# Designing an antibody against a HicB antitoxin

The target is a bacterial HicB family antitoxin from a type II toxin-antitoxin system.

Target sequence: MSEYPFELHSLSEEDGGGYLITFPDFSECISDGETPEEAIRNGMDALRETIAALESTGFSVPKPGIA

Starting antibody Fv, numbered sequentially along each chain (H: marks heavy, L: light, and target residues have no prefix): VH: QVQLPESGPRLVKPSETLSLTCSVSGESISNSGYYWTWIRQHPGKGLEWIGNIHYSGSTNYSPSLKTRLTISIDTSKNQFYLRLNSATAADTAVYYCARLIAVRSDEGTYSAGIGVWGQGTTVTVSS VL: DIVMTQSPLSLPVTPGEPASISCRSSQSVVNDLGVNLLDWYLQKPGQSPQLLIYLNFLRASGVPDRFSGSGSGTYFTLKISRVEAEDVGVYYCMQSLNGTSTFGQGTKVEIK

This is the structural model for those sequences.
């Protein structure tokens, strides 16, 4: 399985602070954390679960690299 | 499955230009989430990073090579290229193309690992 | 340029035992977000390199959990909790701070 790109965004104090991780290839794979590393760890867990869910229901897993 | 075959002349004469092509297959090279990367390995030695290119055309070059180095991209052919001018015997190496993860963030873009490598191609610079 | 220095350069191992490789950078490889831009690669004999660990803490897809990365700033360690015969090869660290990258000189792991 190829490594998927991800994006990391800071959250404003109004949004509770911390960091948001998103995966451009997966519209519903999103997570957060109080630090960048925590957000990234939580995001990788969410990605693994998202892929597992797609496979278990017979949907195709998007390939890395959607522009 | 993404693959990154390298191609180009295996023998280059001194003072000529070393030119290689990486043909990306299995996915589009037009992806903001990657840097398209060149790396080499001299005989019996370790890995040396050469440089990379984003599909937008933005490049990063090794300081030791930058005066001789051009990396370019052709998105319509799904290819990126290495040109190293004024070749010498010291440029003899195995050359790899590779795909590096680019992490986009509010603070800018940074690199996060080379997950896909080509098989490598040997280039010999010899009179 | 950020210089990456690996230790040891040669590491004979016995299968089943732990192994540890260190990588030291001439300056911090932590970016403005506090993320260590430090990767580990393995090149098995006759093969292209493969990613093991990226961002110091993430295991690449398909890499066994006996591999782990630790450290911060200027000093990093790759650990193999129980070495297997298939783990032989040359290990490289790589930093990618400031848009350019440098590899360490490599650590050759071989069966004693």
């Amino acid at each position: 399985m190829s490594e998927y790109p991800f994006e990391l965004h800071s959250l404003s104090e109004e949004d509770g602070g911390g960091y948001l991780i998103t995966f451009p290839d997966f519209s519903e794979c999103i997570s957060d954390g109080e630090t960048p590393e925590e957000a990234i760890r939580n995001g990788m867990d969410a990605l693994r679960e998202t892929i597992a869910a797609l496979e278990s229901t017979g949907f195709s897993v998007p390939k890395p690299g959607i522009a | 499955q993404v693959q990154l075959p390298e191609s180009g002349p295996r023998l280059v004469k001194p003072s000529e230009t070393l030119s290689l092509t990486c043909s990306v297959s299995g996915e589009s090279i037009s992806n903001s989430g990657y840097y398209w990367t060149w790396i080499r390995q001299h005989p019996g030695k370790g890995l040396e990073w050469i440089g990379n290119i984003h599909y937008s055309g933005s490049t990063n070059y090794s300081p030791s090579l930058k005066t001789r180095l051009t990396i370019s991209i052709d998105t319509s052919k799904n290819q990126f290229y290495l040109r190293l001018n004024s070749a010498t015997a010291a440029d003899t190496a195995v050359y790899y193309c590779a795909r590096l993860i680019a992490v986009r963030s509010d603070e800018g873009t940074y690199s996060a690992g080379i997950g896909v490598w080509g098989q490598g191609t040997t280039v010999t610079v010899s009179s | 340029d950020i210089v990456m220095t690996q230790s040891p350069l040669s590491l004979p191992v016995t299968p089943g035992e732990p192994a540890s490789i260190s990588c030291r950078s001439s300056q911090s490889v932590v970016n403005d977000l506090g993320v260590n831009l430090l990767d580990w690669y393995l090149q098995k004999p006759g093969q292209s390199p493969q990613l093991l660990i990226y961002l110091n803490f993430l295991r690449a897809s398909g890499v066994p959990d006996r591999f782990s990365g630790s450290g911060s700033g200027t000093y990093f360690t790759l650990k193999i909790s129980r070495v297997e015969a298939e783990d032989v090869g040359v290990y490289y660290c790589m930093q990618s701070l400031n848009g350019t990258s440098t590899f360490g000189q490599g650590t050759k792991v071989e069966i004693k």

Every structure and binding outcome here comes from computation rather than experiment.

## 1. H:I101P

Problem: Is H:I101P, in CDR-H3, predicted to help binding, hinder it, or neither?

Solution: It hinders. Proline touches E3 as isoleucine did, and H:R104 gains a backbone hydrogen bond with F6. But L:Y54 and L:S61 both lose hydrogen bonds to E3, so the rigid ring may disturb how the target's N-terminus sits. The starting design remains the parent.

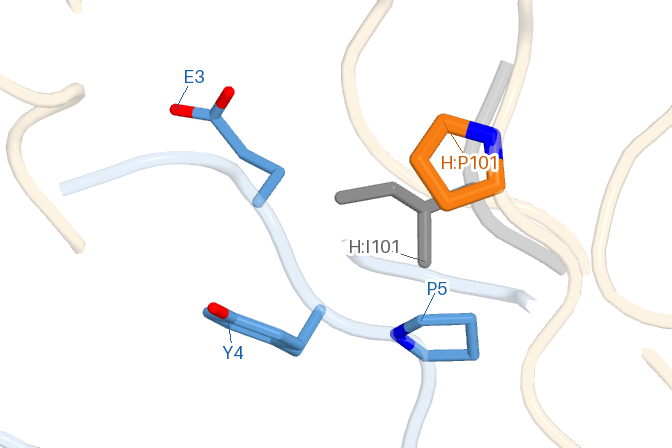
H:I101P beside E3, Y4 and P5, with the old side chain gray, the new one orange and target residues blue. Throughout, dashed lines are the polar contacts of just the one model drawn; the discussion ignores those that don't recur across predictions.

## 2. L:F57M

Problem: Assume L:F57M is introduced in CDR-L2. Is binding predicted to drop?

Solution: Yes, it is predicted to drop. Methionine keeps phenylalanine's contacts with the helix residues E37, I40 and R41, and adds a hydrogen bond from its backbone to R41. The contacts don't explain the decline. The parent stays.

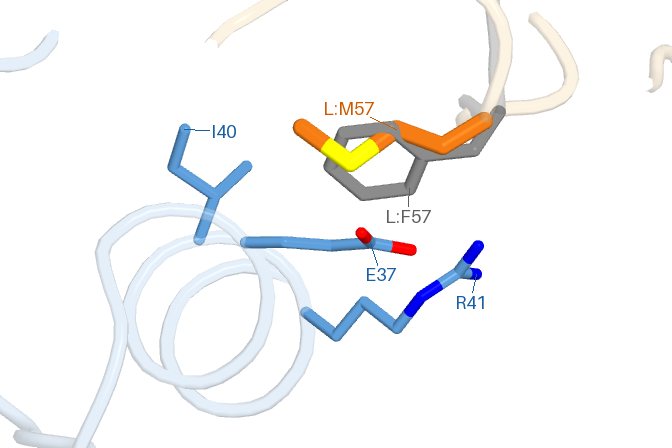
L:F57M beside E37, I40 and R41.

## 3. H:I101Y

Problem: Is H:I101Y bad news for predicted binding?

Solution: Yes, predicted binding suffers. Tyrosine moves the contact from E3 to P5, while H:Y34 loses P5 and P64. L:L33 trades P36 for L8, and L:L55 reaches F6. The bulky ring probably crowds its neighbors out of useful positions, and it is dropped.

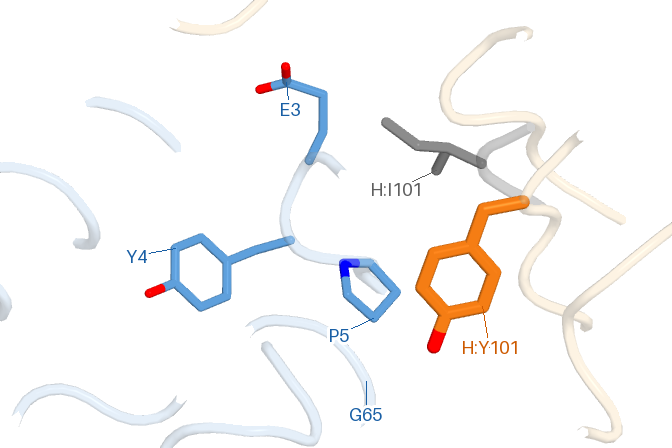
H:I101Y with E3, Y4, P5 and G65.

## 4. H:G26V and L:F57Y

Problem: What is the predicted verdict on H:G26V with L:F57Y: a help, a hindrance, or neither?

Solution: A hindrance. In CDR-H1, valine rests against K63, which glycine only grazed, and H:E27 reaches P64. Tyrosine keeps E37 and R41 but loses I40. That lost hydrophobic contact may matter, though either substitution could be responsible. Neither is kept.

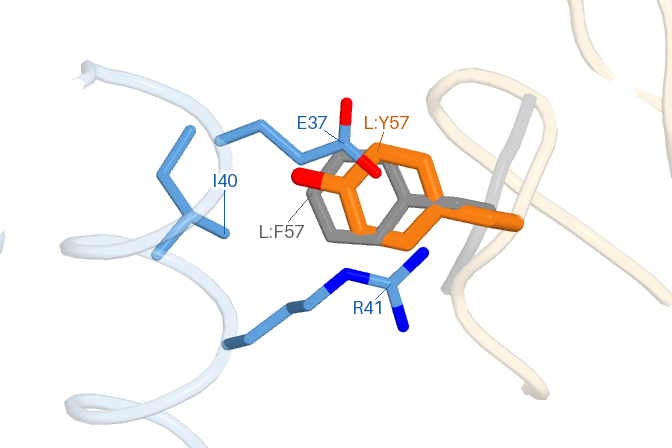
L:F57Y beside E37, I40 and R41.

## 5. L:L33F

Problem: Suppose CDR-L1 carries L:L33F. Does predicted binding fall?

Solution: No, it stays about level. Leucine touches P36, and phenylalanine extends that contact to L8 and Y19. Covering more of the target brings no clear gain here, so the parent keeps leucine.

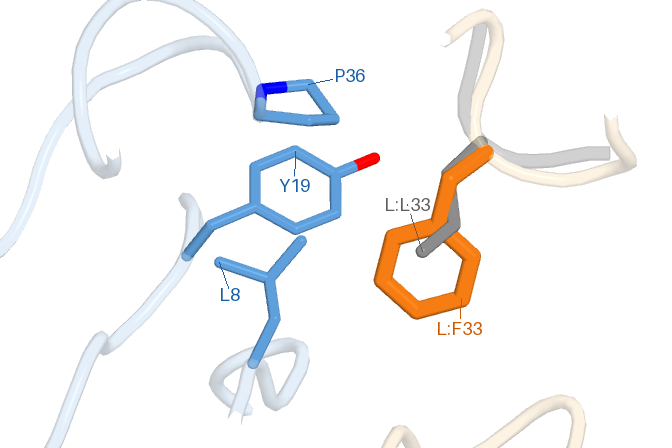
L:L33F with L8, Y19 and P36.

## 6. H:S30T

Problem: Does H:S30T spell trouble for predicted binding?

Solution: No, the prediction is about the same. Neither serine nor threonine makes lasting contact with the target from this CDR-H1 position, so the extra methyl group presumably has little to act on. The parent is unchanged.

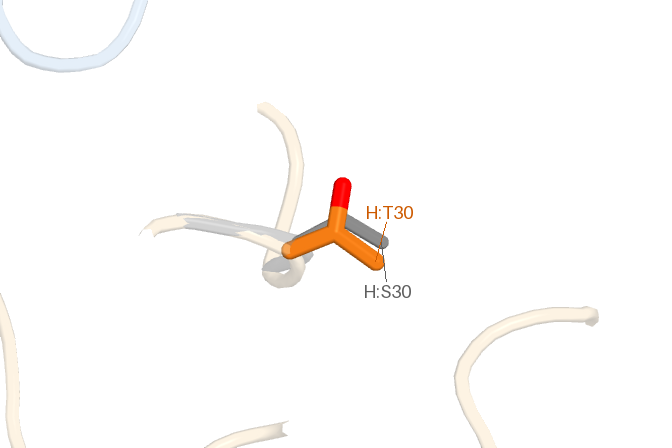
H:S30T, with no target residue near enough to draw.

## 7. H:Y34D and H:D106G

Problem: Should we expect H:Y34D with H:D106G to help, hinder, or do neither?

Solution: They are predicted to hinder greatly, and the complex can no longer be placed reliably. In the parent, H:Y34 in CDR-H1 hydrogen-bonds to the E3 backbone and lies against P5 and P64, while H:D106 in CDR-H3 hydrogen-bonds with L8, H9 and S10. Removing the ring and the carboxylate together may undo separate anchors, but we can't divide the blame. Both substitutions are discarded.

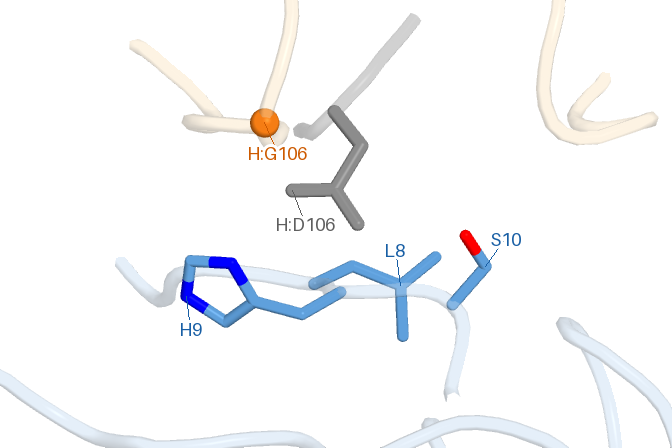
H:D106G with L8, H9 and S10.

## 8. H:V103W and L:A60D

Problem: Assume H:V103W and L:A60D go in together. Is binding predicted to drop?

Solution: No, it is predicted to rise. In CDR-H3, valine touched only F6, whereas tryptophan spans F6, L8 and I40, a hydrophobic patch joining strand and helix. In CDR-L2, alanine merely brushed E3, but aspartate hydrogen-bonds to S2.

The binding pose moves, bringing the framework residue L:Y54 against S2. H:R104 loses its packing against E7, and H:D106 gives up its L8 backbone bond and its packing against H9. Either substitution could supply the gain, and this design becomes the parent.

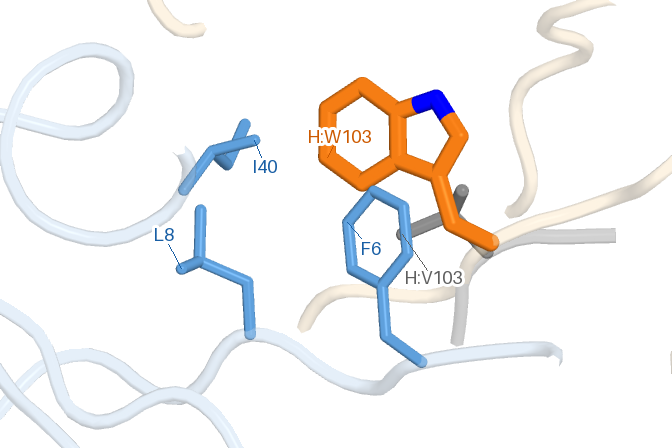
H:V103W with F6, L8 and I40.

## 9. H:W103I and H:G115P

Problem: Is H:W103I with H:G115P bad news for predicted binding?

Solution: Yes, predicted binding suffers badly. Isoleucine retains F6 but cannot reach L8 or I40. Later in CDR-H3, proline presses against S2, which glycine hardly met, and H:R104 and H:D106 regain their packing on E7 and H9. Uncovering the hydrophobic patch is a plausible cause, but proline could also strain the loop. The parent stands.

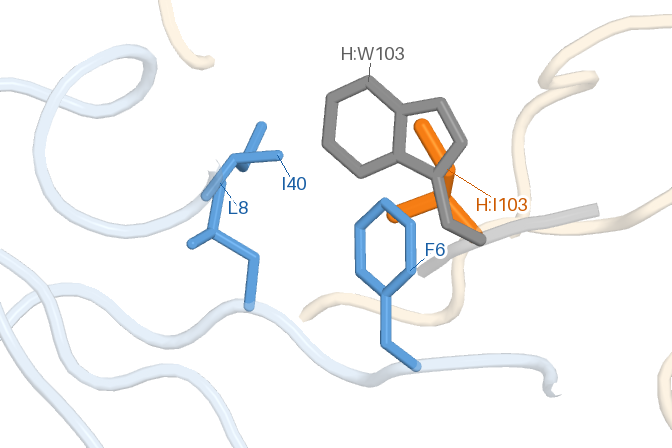
H:W103I with F6, L8 and I40.

## 10. H:I101L

Problem: How does H:I101L fare in the prediction: help, hindrance, or neither?

Solution: A help. In this parent, isoleucine touches S2, E3 and P5, and leucine exchanges E3 for Y4. H:R104 settles against E7 again, and L:D60 adds a hydrogen bond to the S2 backbone. Moving the branch one carbon outward seems to fit the target's N-terminal loop better without adding bulk. This is the new parent.

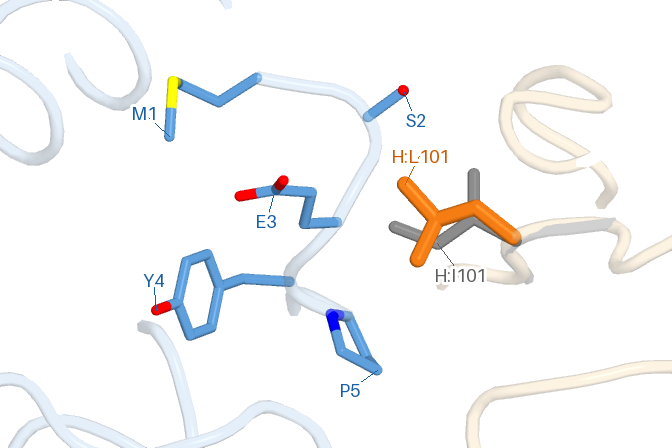
H:I101L beside target residues M1 through P5.

## 11. H:L101F and H:D106W

Problem: Suppose we introduce H:L101F and H:D106W. Is binding expected to drop?

Solution: Yes, it is expected to drop. Phenylalanine keeps Y4 and P5, loses S2, and adds E3 and F6. Tryptophan retains aspartate's hydrogen bonding to H9 and also leans on it. H:N31 gains a bond to the P64 backbone and L:V35 takes over P36 as L:L33 moves to L8, but H:Y34 loses P5 and H:W103 loses I40. This resembles the crowding suspected for H:I101Y, although either ring might contribute. Neither is kept.

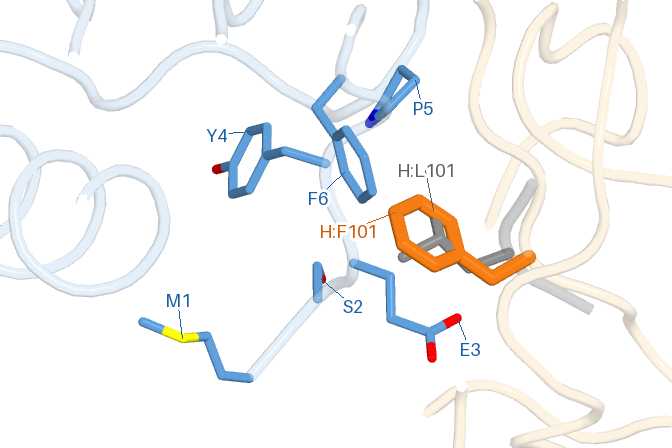
H:L101F beside target residues M1 through F6.

## 12. H:G115E and L:R59A

Problem: Do H:G115E and L:R59A spell trouble for modelled binding?

Solution: Yes, modelled binding weakens. Where glycine skimmed S2, glutamate hydrogen-bonds to the E3 backbone but brings its negative charge close to E3's own. In CDR-L2, alanine loses arginine's faint contact with M1. L:L58 gains R41, while L:Y54 and L:D60 lose bonds to the M1 and S2 backbone. Repulsion may unsettle the N-terminus, and removing arginine could add to that. The parent stays.

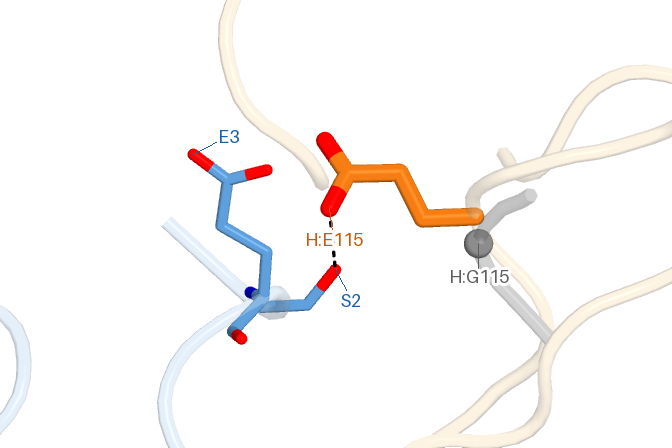
H:G115E near S2 and E3.

## 13. L:F57K and L:L58W

Problem: What is the computed verdict on L:F57K with L:L58W: help, hindrance, or neither?

Solution: A large hindrance, with no dependable model of the complex. In the parent, L:F57 covers E37, I40 and R41, and L:L58 meets M44. Lysine might be repelled by R41, or tryptophan might be too large beside the helix, but both ideas are guesses. The pair is discarded.

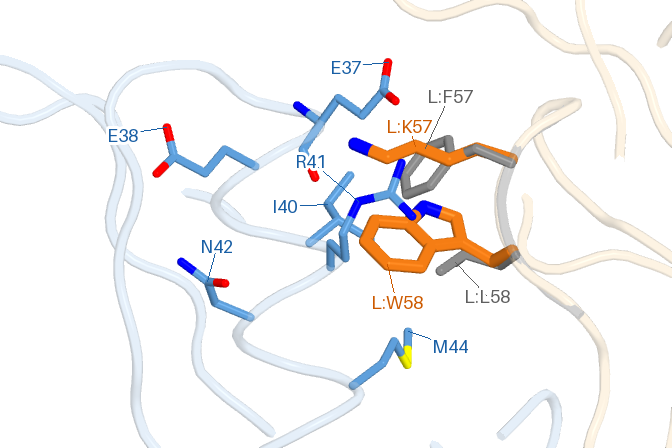
L:F57K and L:L58W laid onto the parent's pose, near E37, I40, R41 and M44.

## 14. H:Y34S

Problem: Assume H:Y34S is introduced. Does predicted binding fall?

Solution: Yes, it falls. Serine loses tyrosine's bond to the E3 backbone and its contacts with P5 and P64. The pose changes, and H:L101 leaves S2, Y4 and P5 for E3. H:R99 forms a salt bridge with E3 and H:W103 reaches P5, without making up the loss. The ring appears to hold the target's terminal loops in place, and the parent keeps it.

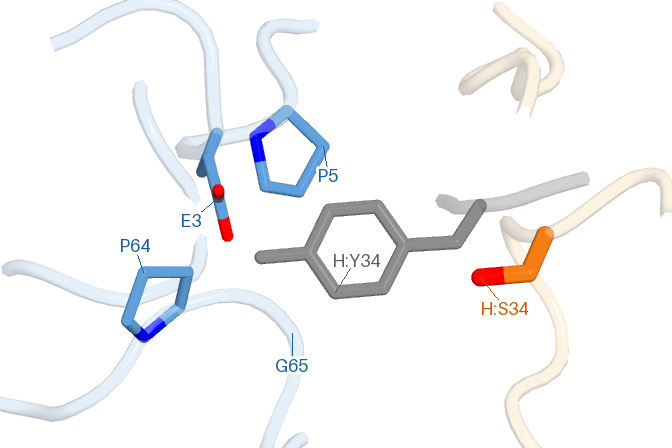
H:Y34S with E3, P5, P64 and G65.

## 15. H:A102L

Problem: Is H:A102L, in CDR-H3, bad news for predicted binding?

Solution: No, good news: predicted binding rises. Both alanine and leucine only skirt P5 and F6, so the contacts don't explain the gain. Leucine might steady the loop between H:L101 and H:W103, though that is speculation. This design becomes the parent.

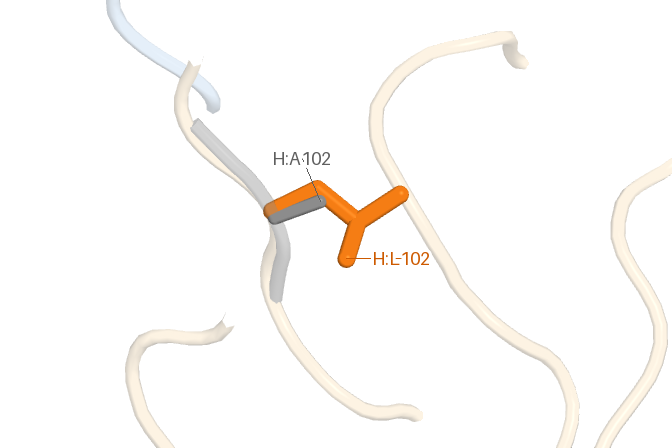
H:A102L, with no target residue close enough to draw.

## 16. H:W103I

Problem: On its own, is H:W103I predicted to help, hinder, or do neither?

Solution: It hinders severely. Isoleucine again holds F6 and loses L8 and I40, and L:L55 also comes away from I40. H:S105 and H:D106 gain contacts with L8 and H9, which fail to compensate. With no second substitution involved, this is good evidence that tryptophan's broad coverage matters. The parent retains it.

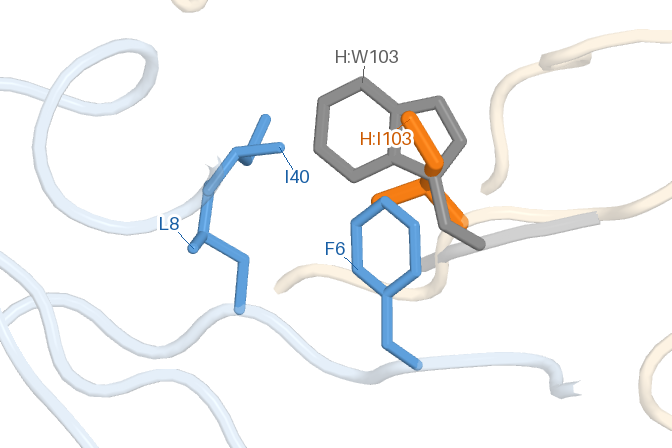
H:W103I with F6, L8 and I40.

## 17. L:F57E

Problem: Suppose L:F57E is introduced. Is binding predicted to drop?

Solution: No, it is predicted to stay roughly level. Glutamate replaces the ring's packing on E37, I40 and R41 with a salt bridge to R41, and L:L58 shifts from M44 to R41. The charge pair apparently offsets the lost packing. With no clear gain, the parent keeps phenylalanine.

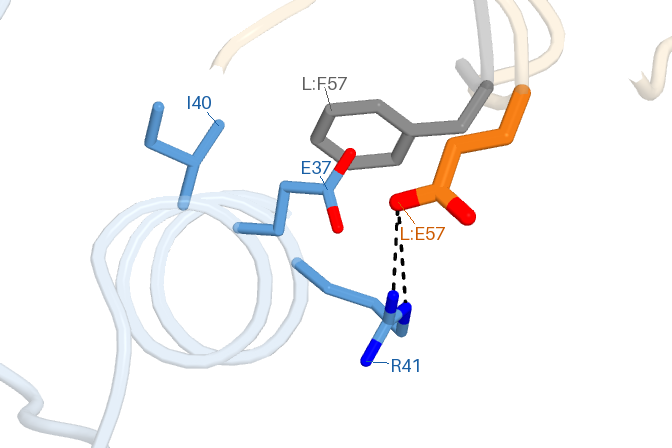
L:F57E beside E37, I40 and R41.

## 18. H:W103E and L:L33P

Problem: Are H:W103E and L:L33P bad news for computed binding?

Solution: Yes, computed binding suffers heavily. Glutamate touches P5 and F6 and hydrogen-bonds to the F6 backbone, but abandons L8 and I40. Proline only grazes L8, Y19 and leucine's former partner P36. H:Y34 loses E3, P5 and P64, while H:S105 and H:D106 gain contacts along the strand. A charged group probably suits the hydrophobic patch poorly, though proline may share the blame. Neither is kept.

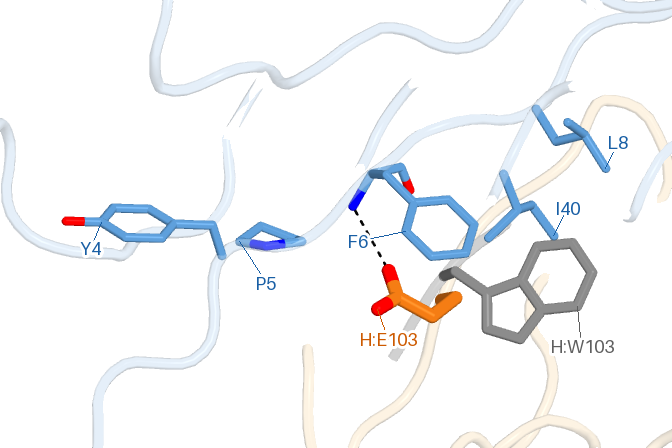
H:W103E with Y4, P5, F6, L8 and I40.

## What the predictions favor

The best design overall is design 15, carrying H:I101L, H:A102L, H:V103W and L:A60D. It is predicted to bind far better than the start, with a confidently modelled interface.

Final sequence: VH: QVQLPESGPRLVKPSETLSLTCSVSGESISNSGYYWTWIRQHPGKGLEWIGNIHYSGSTNYSPSLKTRLTISIDTSKNQFYLRLNSATAADTAVYYCARLLLWRSDEGTYSAGIGVWGQGTTVTVSS VL: DIVMTQSPLSLPVTPGEPASISCRSSQSVVNDLGVNLLDWYLQKPGQSPQLLIYLNFLRDSGVPDRFSGSGSGTYFTLKISRVEAEDVGVYYCMQSLNGTSTFGQGTKVEIK

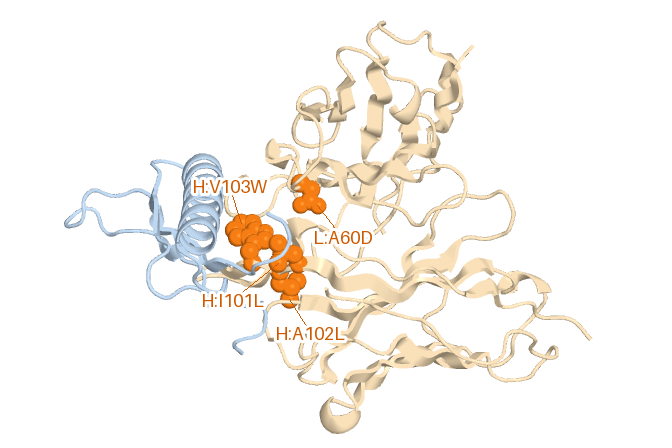
The final complex, with the target pale blue, the antibody pale orange and the changed side chains as orange spheres.

Above all, the predictions favor a large hydrophobic side chain at H:103, where tryptophan covers F6, L8 and I40. Beside it, they favor leucine at H:101 against S2, Y4 and P5, and leucine at H:102 for reasons that remain unclear. Tyrosine at H:34 ties together the E3 backbone, P5 and P64.

Polar contacts surround this core. H:R104 pairs with the strand backbone at F6 and L8 and forms a salt bridge with E7, H:D106 bonds to H9, and L:D60 bonds to S2. Their individual contributions are untested.

Along the helix, L:L55 meets I40 and L:L58 meets M44. L:57 does about equally well with phenylalanine for packing or glutamate for pairing with R41, while methionine is disfavored. L:33 accepts leucine or phenylalanine near P36.

The predictions argue against shrinking H:103 or H:34, and against proline or tyrosine at H:101. Paired substitutions also suggest, less firmly, avoiding phenylalanine at H:101, a negative charge at H:103 or beside E3, and lysine or extra bulk at L:57 and L:58. New contacts often fail to pay when they displace the ones already holding the target.